Mutational analysis of a nanobody designed against a Planctomycetia ATP synthase epsilon chain

Target, the ATP synthase epsilon chain from Planctomycetia (possibly a single domain): MAGISCIVVTPEDTILDEKADFVVVPLFDGELGIGANHSPMIGRLGYGELRLRTGGNVQRFYVDGGFVEVLGDTITVLTNQAVLTTEVDLEESRSQLAEANKLPIATAEQLEIRERRISQARGKIRLADRG

Starting binder, a 121-residue nanobody: QVQLQESGGGLVQAGGSLRLSCAASGRTSSILAMGWFRQAPGTEREFVAAIMWEIGRTYYADSVKGRFTISIDKAKNTVYLQMNSLKPEDTAVYYCAAVEEVTPLDDFDYWGQGTQVTVSS

Structure prediction before any mutation:
């Protein structure tokens, strides 16, 4: 069976270790589709939807930034969080955006934290709002 | 916007060891990965090793696995290549390279000037 192995890990757990026909990962400036025989690559993972297609079924996860690597027919996603898209709560995500918009920006570190939190919340809102 | 300066090259006998250093300066907070490439006369530049800056994952060409080790010192913005069990075919100019966002492992964004490594038999 020709296919790709997709491994999704957080610092705490391996969330997913499955074969897939095709995987889509979020990057900072778009999405990348990965099938068998994709060239080796590494990249920064965005805040958005990871999709795995297996035999007509599609699994969808919110991933919370991190990194992606493609080596051979193995995709490894290193993220702080991965949850099923259906488990993302729209109201909670909107509250997170509101709280992030209140964060201070007096230092470069504070600005970076605020921008990250805004991007995370917006990514969740986009996914939860689609249903 | 990232400047790279290699050091540590030189002449060494086969079987010997050498450690290359590459210091990064400029806009280094955006670096995804740093690595080493090499080019011998009359050949194409080839990938040697890379390391992801934040998480420390390493990647090696098959020809150097087990002999070379890449590492980083984040405090000094420096990447190292420890080269052991050197062979004459390791003779090349070694280039430090860096990438910010996404790359095929054989193509990086920023390059140093290179440092010569010569392995005599």
């Amino acid at each position: 069976m020709a296919g790709i192995s997709c491994i999704v890990v957080t610092p705490e757990d391996t969330i997913l270790d499955e074969k897939a026909d095709f995987v889509v990962v979020p990057l900072f400036d778009g999405e990348l589709g990965i099938g068998a025989n994709h060239s080796p690559m590494i990249g920064r993972l965005g805040y958005g939807e990871l999709r795995l297609r297996t035999g007509g079924n599609v699994q969808r996860f919110y991933v919370d930034g991190g990194f992606v690597e493609v080596l051979g027919d193995t995709i490894t996603v290193l993220t702080n969080q991965a949850v099923l898209t259906t488990e993302v709560d729209l109201e909670e995500s909107r509250s997170q955006l509101a709280e992030a918009n209140k964060l201070p920006i007096a230092t470069a570190e504070q600005l970076e934290i605020r921008e990250r939190r805004i991007s995370q919340a917006r990514g969740k809102i986009r996914l939860a709002d689609r249903g | 916007q990232v400047q790279l300066q290699e050091s540590g090259g030189g002449l060494v006998q086969a079987g010997g060891s050498l450690r290359l250093s590459c210091a990064a300066s400029g806009r280094t907070s955006s670096i995804l990965a740093m690595g080493w490439f090499r080019q011998a006369p009359g050949t194409e530049r080839e990938f040697v090793a890379a390391i992801m800056w934040e998480i420390g994952r390493t990647y090696y060409a098959d020809s150097v696995k087990g002999r070379f080790t890449i590492s980083i010192d984040k405090a000094k913005n420096t990447v190292y290549l420890q080269m052991n069990s050197l062979k004459p075919e390791d003779t090349a100019v070694y280039y430090c390279a860096a990438v910010e966002e996404v790359t095929p492992l054989d193509d990086f964004d920023y390059w140093g000037q290179g440092t010569q490594v010569t392995v005599s038999s």

The site centres on the target strand from Met41 to Arg44 and the loop residue Pro40 before it. Other strands contribute Leu27, Phe67, Glu69, Leu71 and Leu78, and a loop supplies Phe28 and Asp29. In the starting design, the binder's CDR3 runs along residues 40 to 44, CDR1 meets Arg44 and the nonpolar surface nearby, and CDR2 covers Phe67 and Glu69. Numbering is sequential along each chain and follows no antibody scheme.

None of these binders has been made or assayed, and all structures and binding effects are predictions. In each trial a script mutates the parent sequence, meaning the best design so far, and the variant is compared with it.

1. T103V in CDR3 ranks worse than the starting design. Binder Thr103 pairs its backbone with that of target Ile42 and also rests against that residue, whereas the valine variant cannot be placed reliably on the target. Valine has nearly the shape of threonine, so the hydroxyl may matter, perhaps for the conformation of the loop. Thr103 stays.

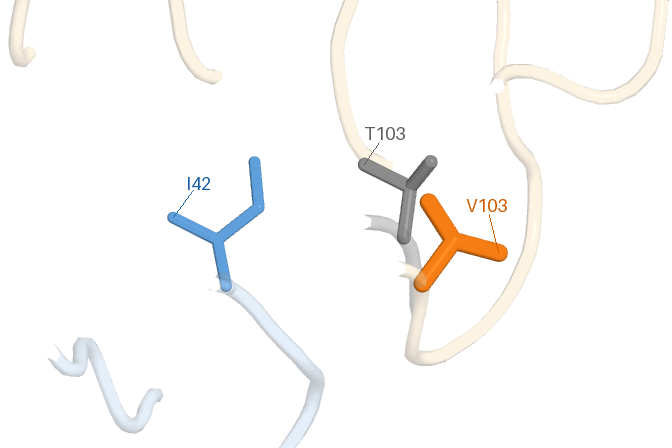
Close-up of T103V beside target Ile42, with the old side chain in gray, the new one in orange and the target in blue. These views use one predicted model apiece and draw its polar contacts as dashes; the text follows the consensus of the predictions, so the two can differ.

2. Y59F in CDR2 together with P104A in CDR3 gives a large predicted loss. Binder Tyr59 lies against target Ile42, Glu69 and Leu71 and hydrogen-bonds to Glu69, while binder Pro104 only grazes target Pro40 and Met41. The variant has no well-defined binding mode. Phenylalanine lacks the hydroxyl for that hydrogen bond, a plausible cause, but the effects of the two mutations cannot be separated. Neither is kept.

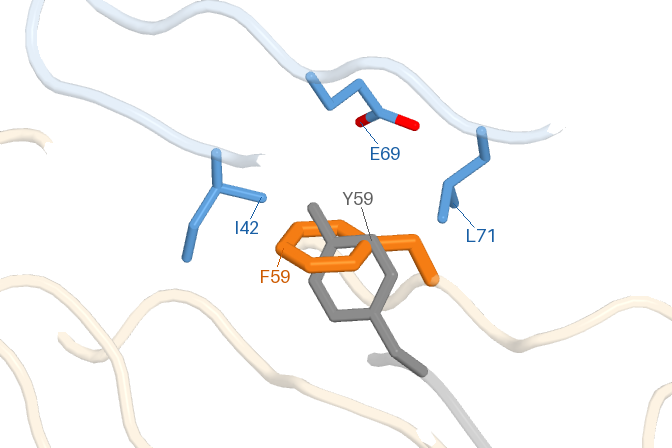
Y59F with target Ile42, Glu69 and Leu71.

3. V102K in CDR3 leaves the ranking about unchanged. Binder Val102 contacts target Met41 and Gly43, and the longer lysine lies against target Leu27 instead. Target Arg44 also loses its contact with binder Leu32 and its salt bridge to binder Glu101. The rearrangement brings no apparent net benefit, and the starting design remains the parent sequence.

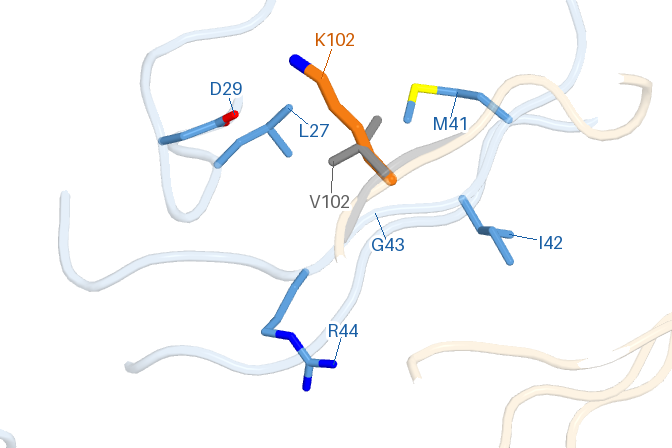
V102K with target Leu27, Asp29 and Met41 to Arg44.

4. E101G in CDR3 is predicted to be roughly neutral. Glycine keeps the backbone hydrogen bond to target Arg44 but gives up the glutamate's salt bridge to that residue and its contact with target Phe28. Binder Val102 gains contact with target Leu27, while binder Ile31 and Leu32 disengage from Arg44. The glutamate side chain appears dispensable, but the mutation is not adopted in this trial.

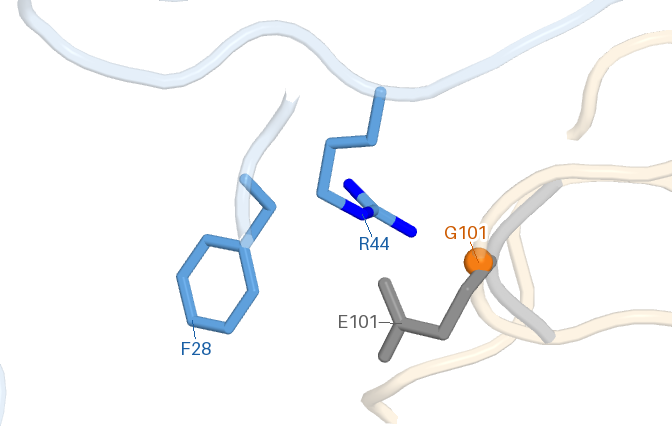
E101G with target Phe28 and Arg44.

5. With Y59N, the binder is predicted to bind much more weakly. Asparagine is polar but far shorter than tyrosine, so it probably can neither cover target Ile42 and Leu71 nor reach Glu69. The model finds no dependable placement for the variant. This single mutation shows that the predicted interface relies on Tyr59, which is retained.

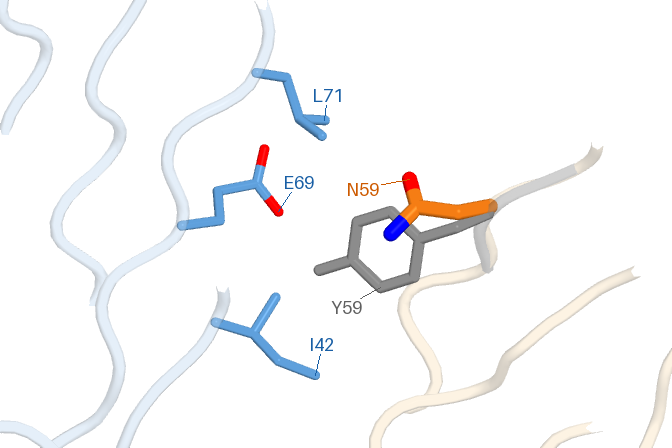
Y59N, laid onto the pose of the parent sequence, with target Ile42, Glu69 and Leu71.

6. P104N is expected to hurt binding. Binder Pro104 makes only marginal contact with target Pro40 and Met41, and the variant's position on the target is uncertain, so the contacts do not explain the loss. An effect on the shape of CDR3 between Thr103 and Leu105 is possible. The parent sequence is unchanged.

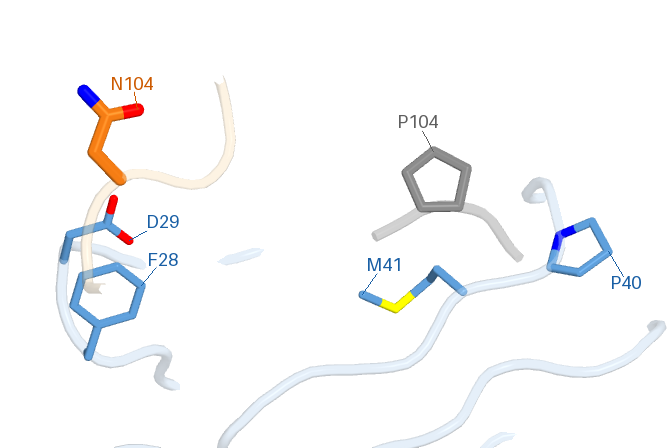
P104N, superimposed on the pose of the parent sequence, with target Phe28, Asp29, Pro40 and Met41.

7. E101G combined with P104G ranks better. Binder Gly101 keeps the backbone hydrogen bond to target Arg44, again without the salt bridge or the Phe28 contact, and Gly104 brushes target Pro40 and Met41 as lightly as proline does. Binder Val102 gains target Leu27, and binder Leu32 loses Arg44. Since E101G alone is neutral, the gain appears to need P104G, either by itself or in combination. Glycine allows backbone angles that proline forbids and may let the loop settle more easily along the target strand. The double mutant becomes the parent sequence.

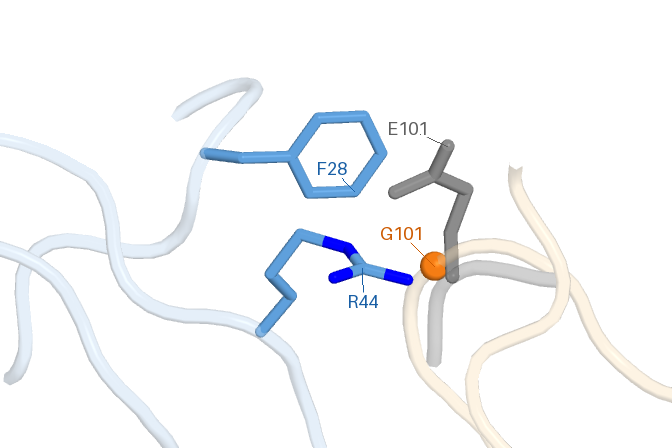
The E101G mutation of this pair, with target Phe28 and Arg44.

8. L105I in CDR3 produces a predicted loss. Binder Leu105 forms a backbone hydrogen bond with target Pro40 and nestles against Pro40 and Ile42. Isoleucine keeps only the nonpolar contact with Pro40. The two side chains are equal in size, which suggests that branching next to the backbone fits poorly here. Leu105 stays.

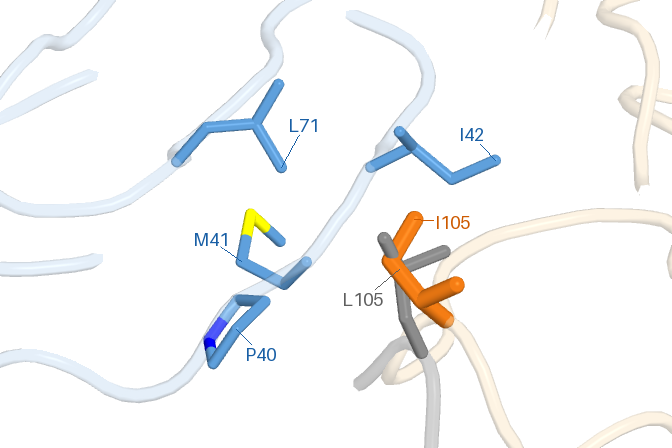
L105I with target Pro40, Met41, Ile42 and Leu71.

9. V102K, now made alongside Gly101 and Gly104, ranks about level with the parent sequence. Binder Val102 contacts target Leu27 and Gly43 in this background. Lysine keeps Leu27, exchanges Gly43 for Phe28 and forms a salt bridge with target Asp29. The new interactions may only offset the lost contact and the cost of ordering a flexible side chain. The mutation is not carried forward from this trial.

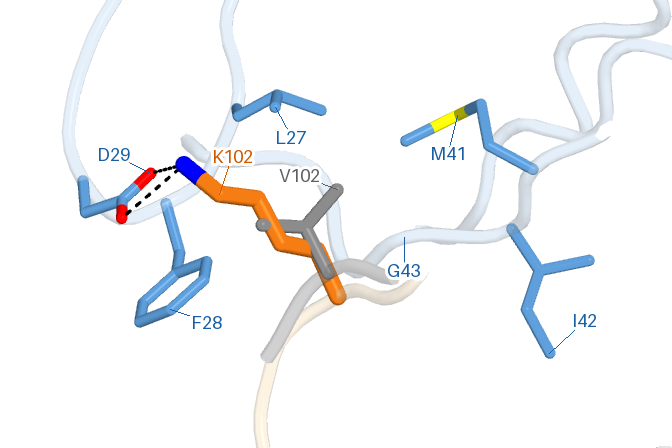
V102K with target Leu27 to Asp29 and Met41 to Gly43.

10. G101V ranks far worse. Binder Gly101 holds target Arg44 through a backbone hydrogen bond, and with valine no reliable complex is modelled. Size alone is an unlikely reason, because the longer glutamate is tolerated. More probably, valine's branch close to the main chain crowds the site or distorts the backbone pairing. Gly101 is retained.

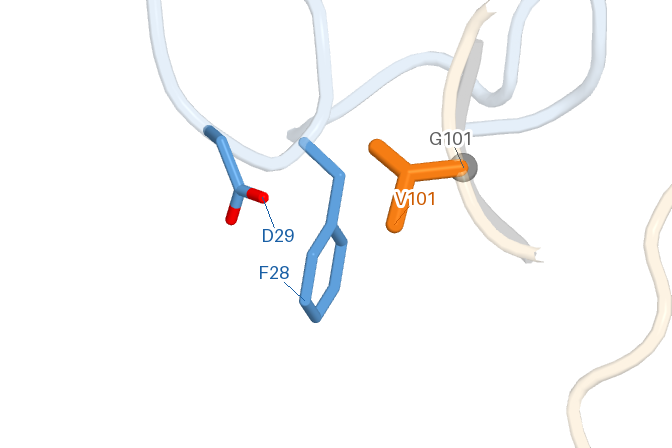
G101V with target Phe28 and Asp29.

11. E54N in CDR2 with T103I in CDR3 is expected to hurt binding severely. In the parent sequence, binder Glu54 forms a salt bridge with target Arg44 and touches Phe67, while binder Thr103 pairs with target Ile42. The variant cannot be positioned with confidence. Asparagine removes the charge, and isoleucine removes the hydroxyl as valine does in trial 1, so either or both could be responsible. Both are discarded.

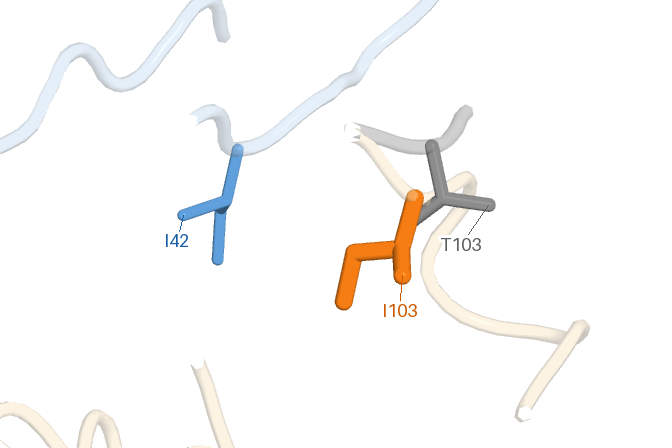
T103I with target Ile42.

12. A large predicted loss follows from I55H in CDR2 with G104D in CDR3. Binder Ile55 sits against the ring of target Phe67, and binder Gly104 skims target Pro40 and Met41; the variant's contacts are uncertain. Histidine brings polarity to a hydrophobic contact, and aspartate adds charge and restricts the loop, but the trial does not show which matters more. The parent sequence stands.

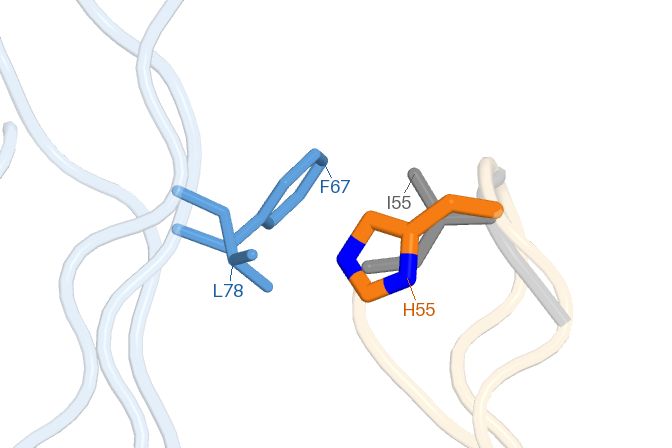
I55H, laid onto the pose of the parent sequence, with target Phe67 and Leu78.

13. The V99A variant, altered in CDR3, is predicted to bind more tightly. Neither valine nor alanine makes a persistent contact with the target, and the backbones of binder Ser30 and Glu100 lose their hydrogen bonds to target Arg44. The contacts therefore do not account for the gain. A smaller side chain may change how CDR3 sits against the rest of the nanobody. Ala99 joins Gly101 and Gly104 in the parent sequence.

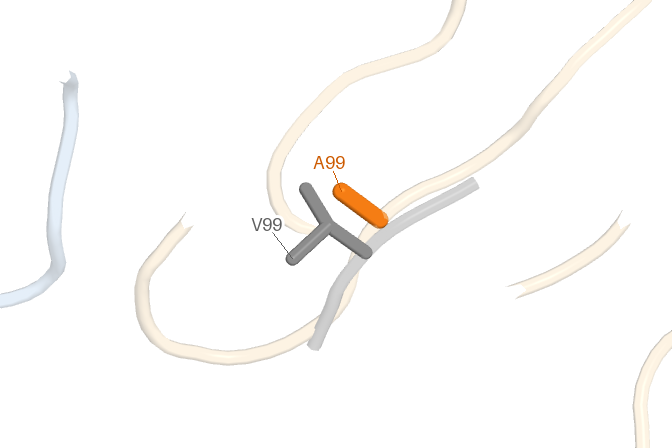
V99A, with no target residue near enough to be drawn.

14. Y59E with G104T ranks far worse, and no credible binding mode emerges. Glutamate removes the binder ring that covers target Ile42 and Leu71 and would put a negative charge beside target Glu69. Threonine replaces the flexible glycine near target Pro40 and Met41. The result agrees with the sensitivity of both positions in trials 5 and 6 but isolates neither, and both mutations are dropped.

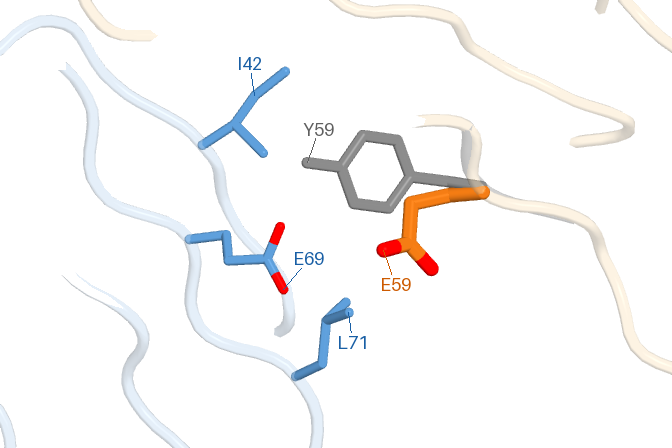
Y59E, superimposed on the pose of the parent sequence, with target Ile42, Glu69 and Leu71.

15. V102K, made with Ala99 in place, gives a predicted gain. Binder Val102 here contacts target Leu27, Phe28 and Gly43. Lysine keeps Phe28 and forms a salt bridge with target Asp29, so its hydrocarbon stem and charged tip suit this aromatic and acidic loop. The same salt bridge appears in trial 9 without benefit, however, and cannot be the whole explanation. The backgrounds differ only by V99A, which may let the loop accommodate lysine more comfortably. Lys102 is kept.

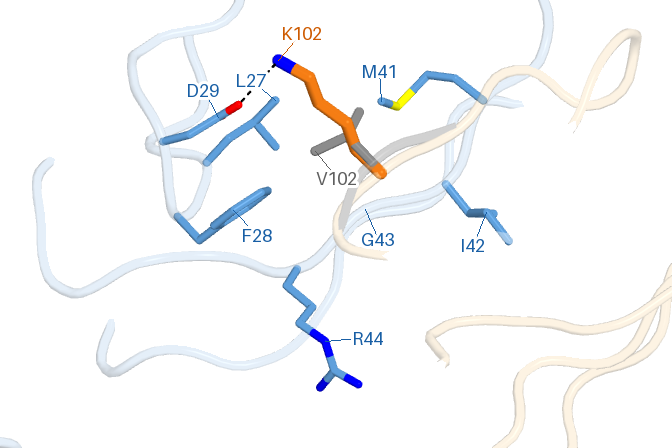
V102K with target Leu27 to Asp29 and Met41 to Arg44.

The best design carries V99A, E101G, V102K and P104G, all in CDR3. It ranks far better than the starting design, and its interface is predicted with moderate confidence.

Final binder: QVQLQESGGGLVQAGGSLRLSCAASGRTSSILAMGWFRQAPGTEREFVAAIMWEIGRTYYADSVKGRFTISIDKAKNTVYLQMNSLKPEDTAVYYCAAAEGKTGLDDFDYWGQGTQVTVSS

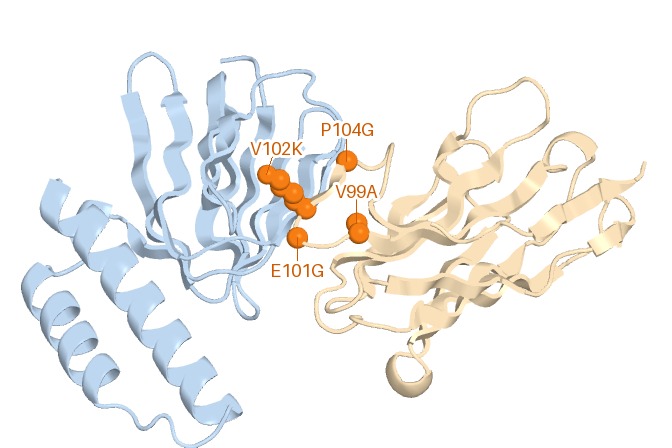
The whole final complex, with the target in pale blue, the binder in pale orange and the side chains that differ from the start as orange spheres.

The predictions favor a binder whose CDR3 pairs backbone to backbone with the target, through Gly101 to Arg44, Thr103 to Ile42 and Leu105 to Pro40. They prefer threonine at binder position 103 and leucine at 105, with small residues nearby: alanine at 99 and glycine at 104, the latter tested only alongside Gly101. Lysine at 102, reaching target Phe28 and Asp29, is expected to help only once that background is in place.

Outside CDR3, the predictions favor tyrosine at binder position 59, with its ring on target Ile42 and Leu71 and a hydrogen bond to Glu69. Nonpolar binder residues Leu32, Met52 and Ile55 cover target Phe67, while binder Glu54 and Arg57 complement the charges of target Arg44 and Glu69, although no trial tests these positions individually. The mutations to avoid are Y59N, G101V, T103V, P104N and L105I, and every variant lacking Tyr59 ranks far worse. Along the paired CDR3 backbone, even a replacement of similar size can weaken predicted binding.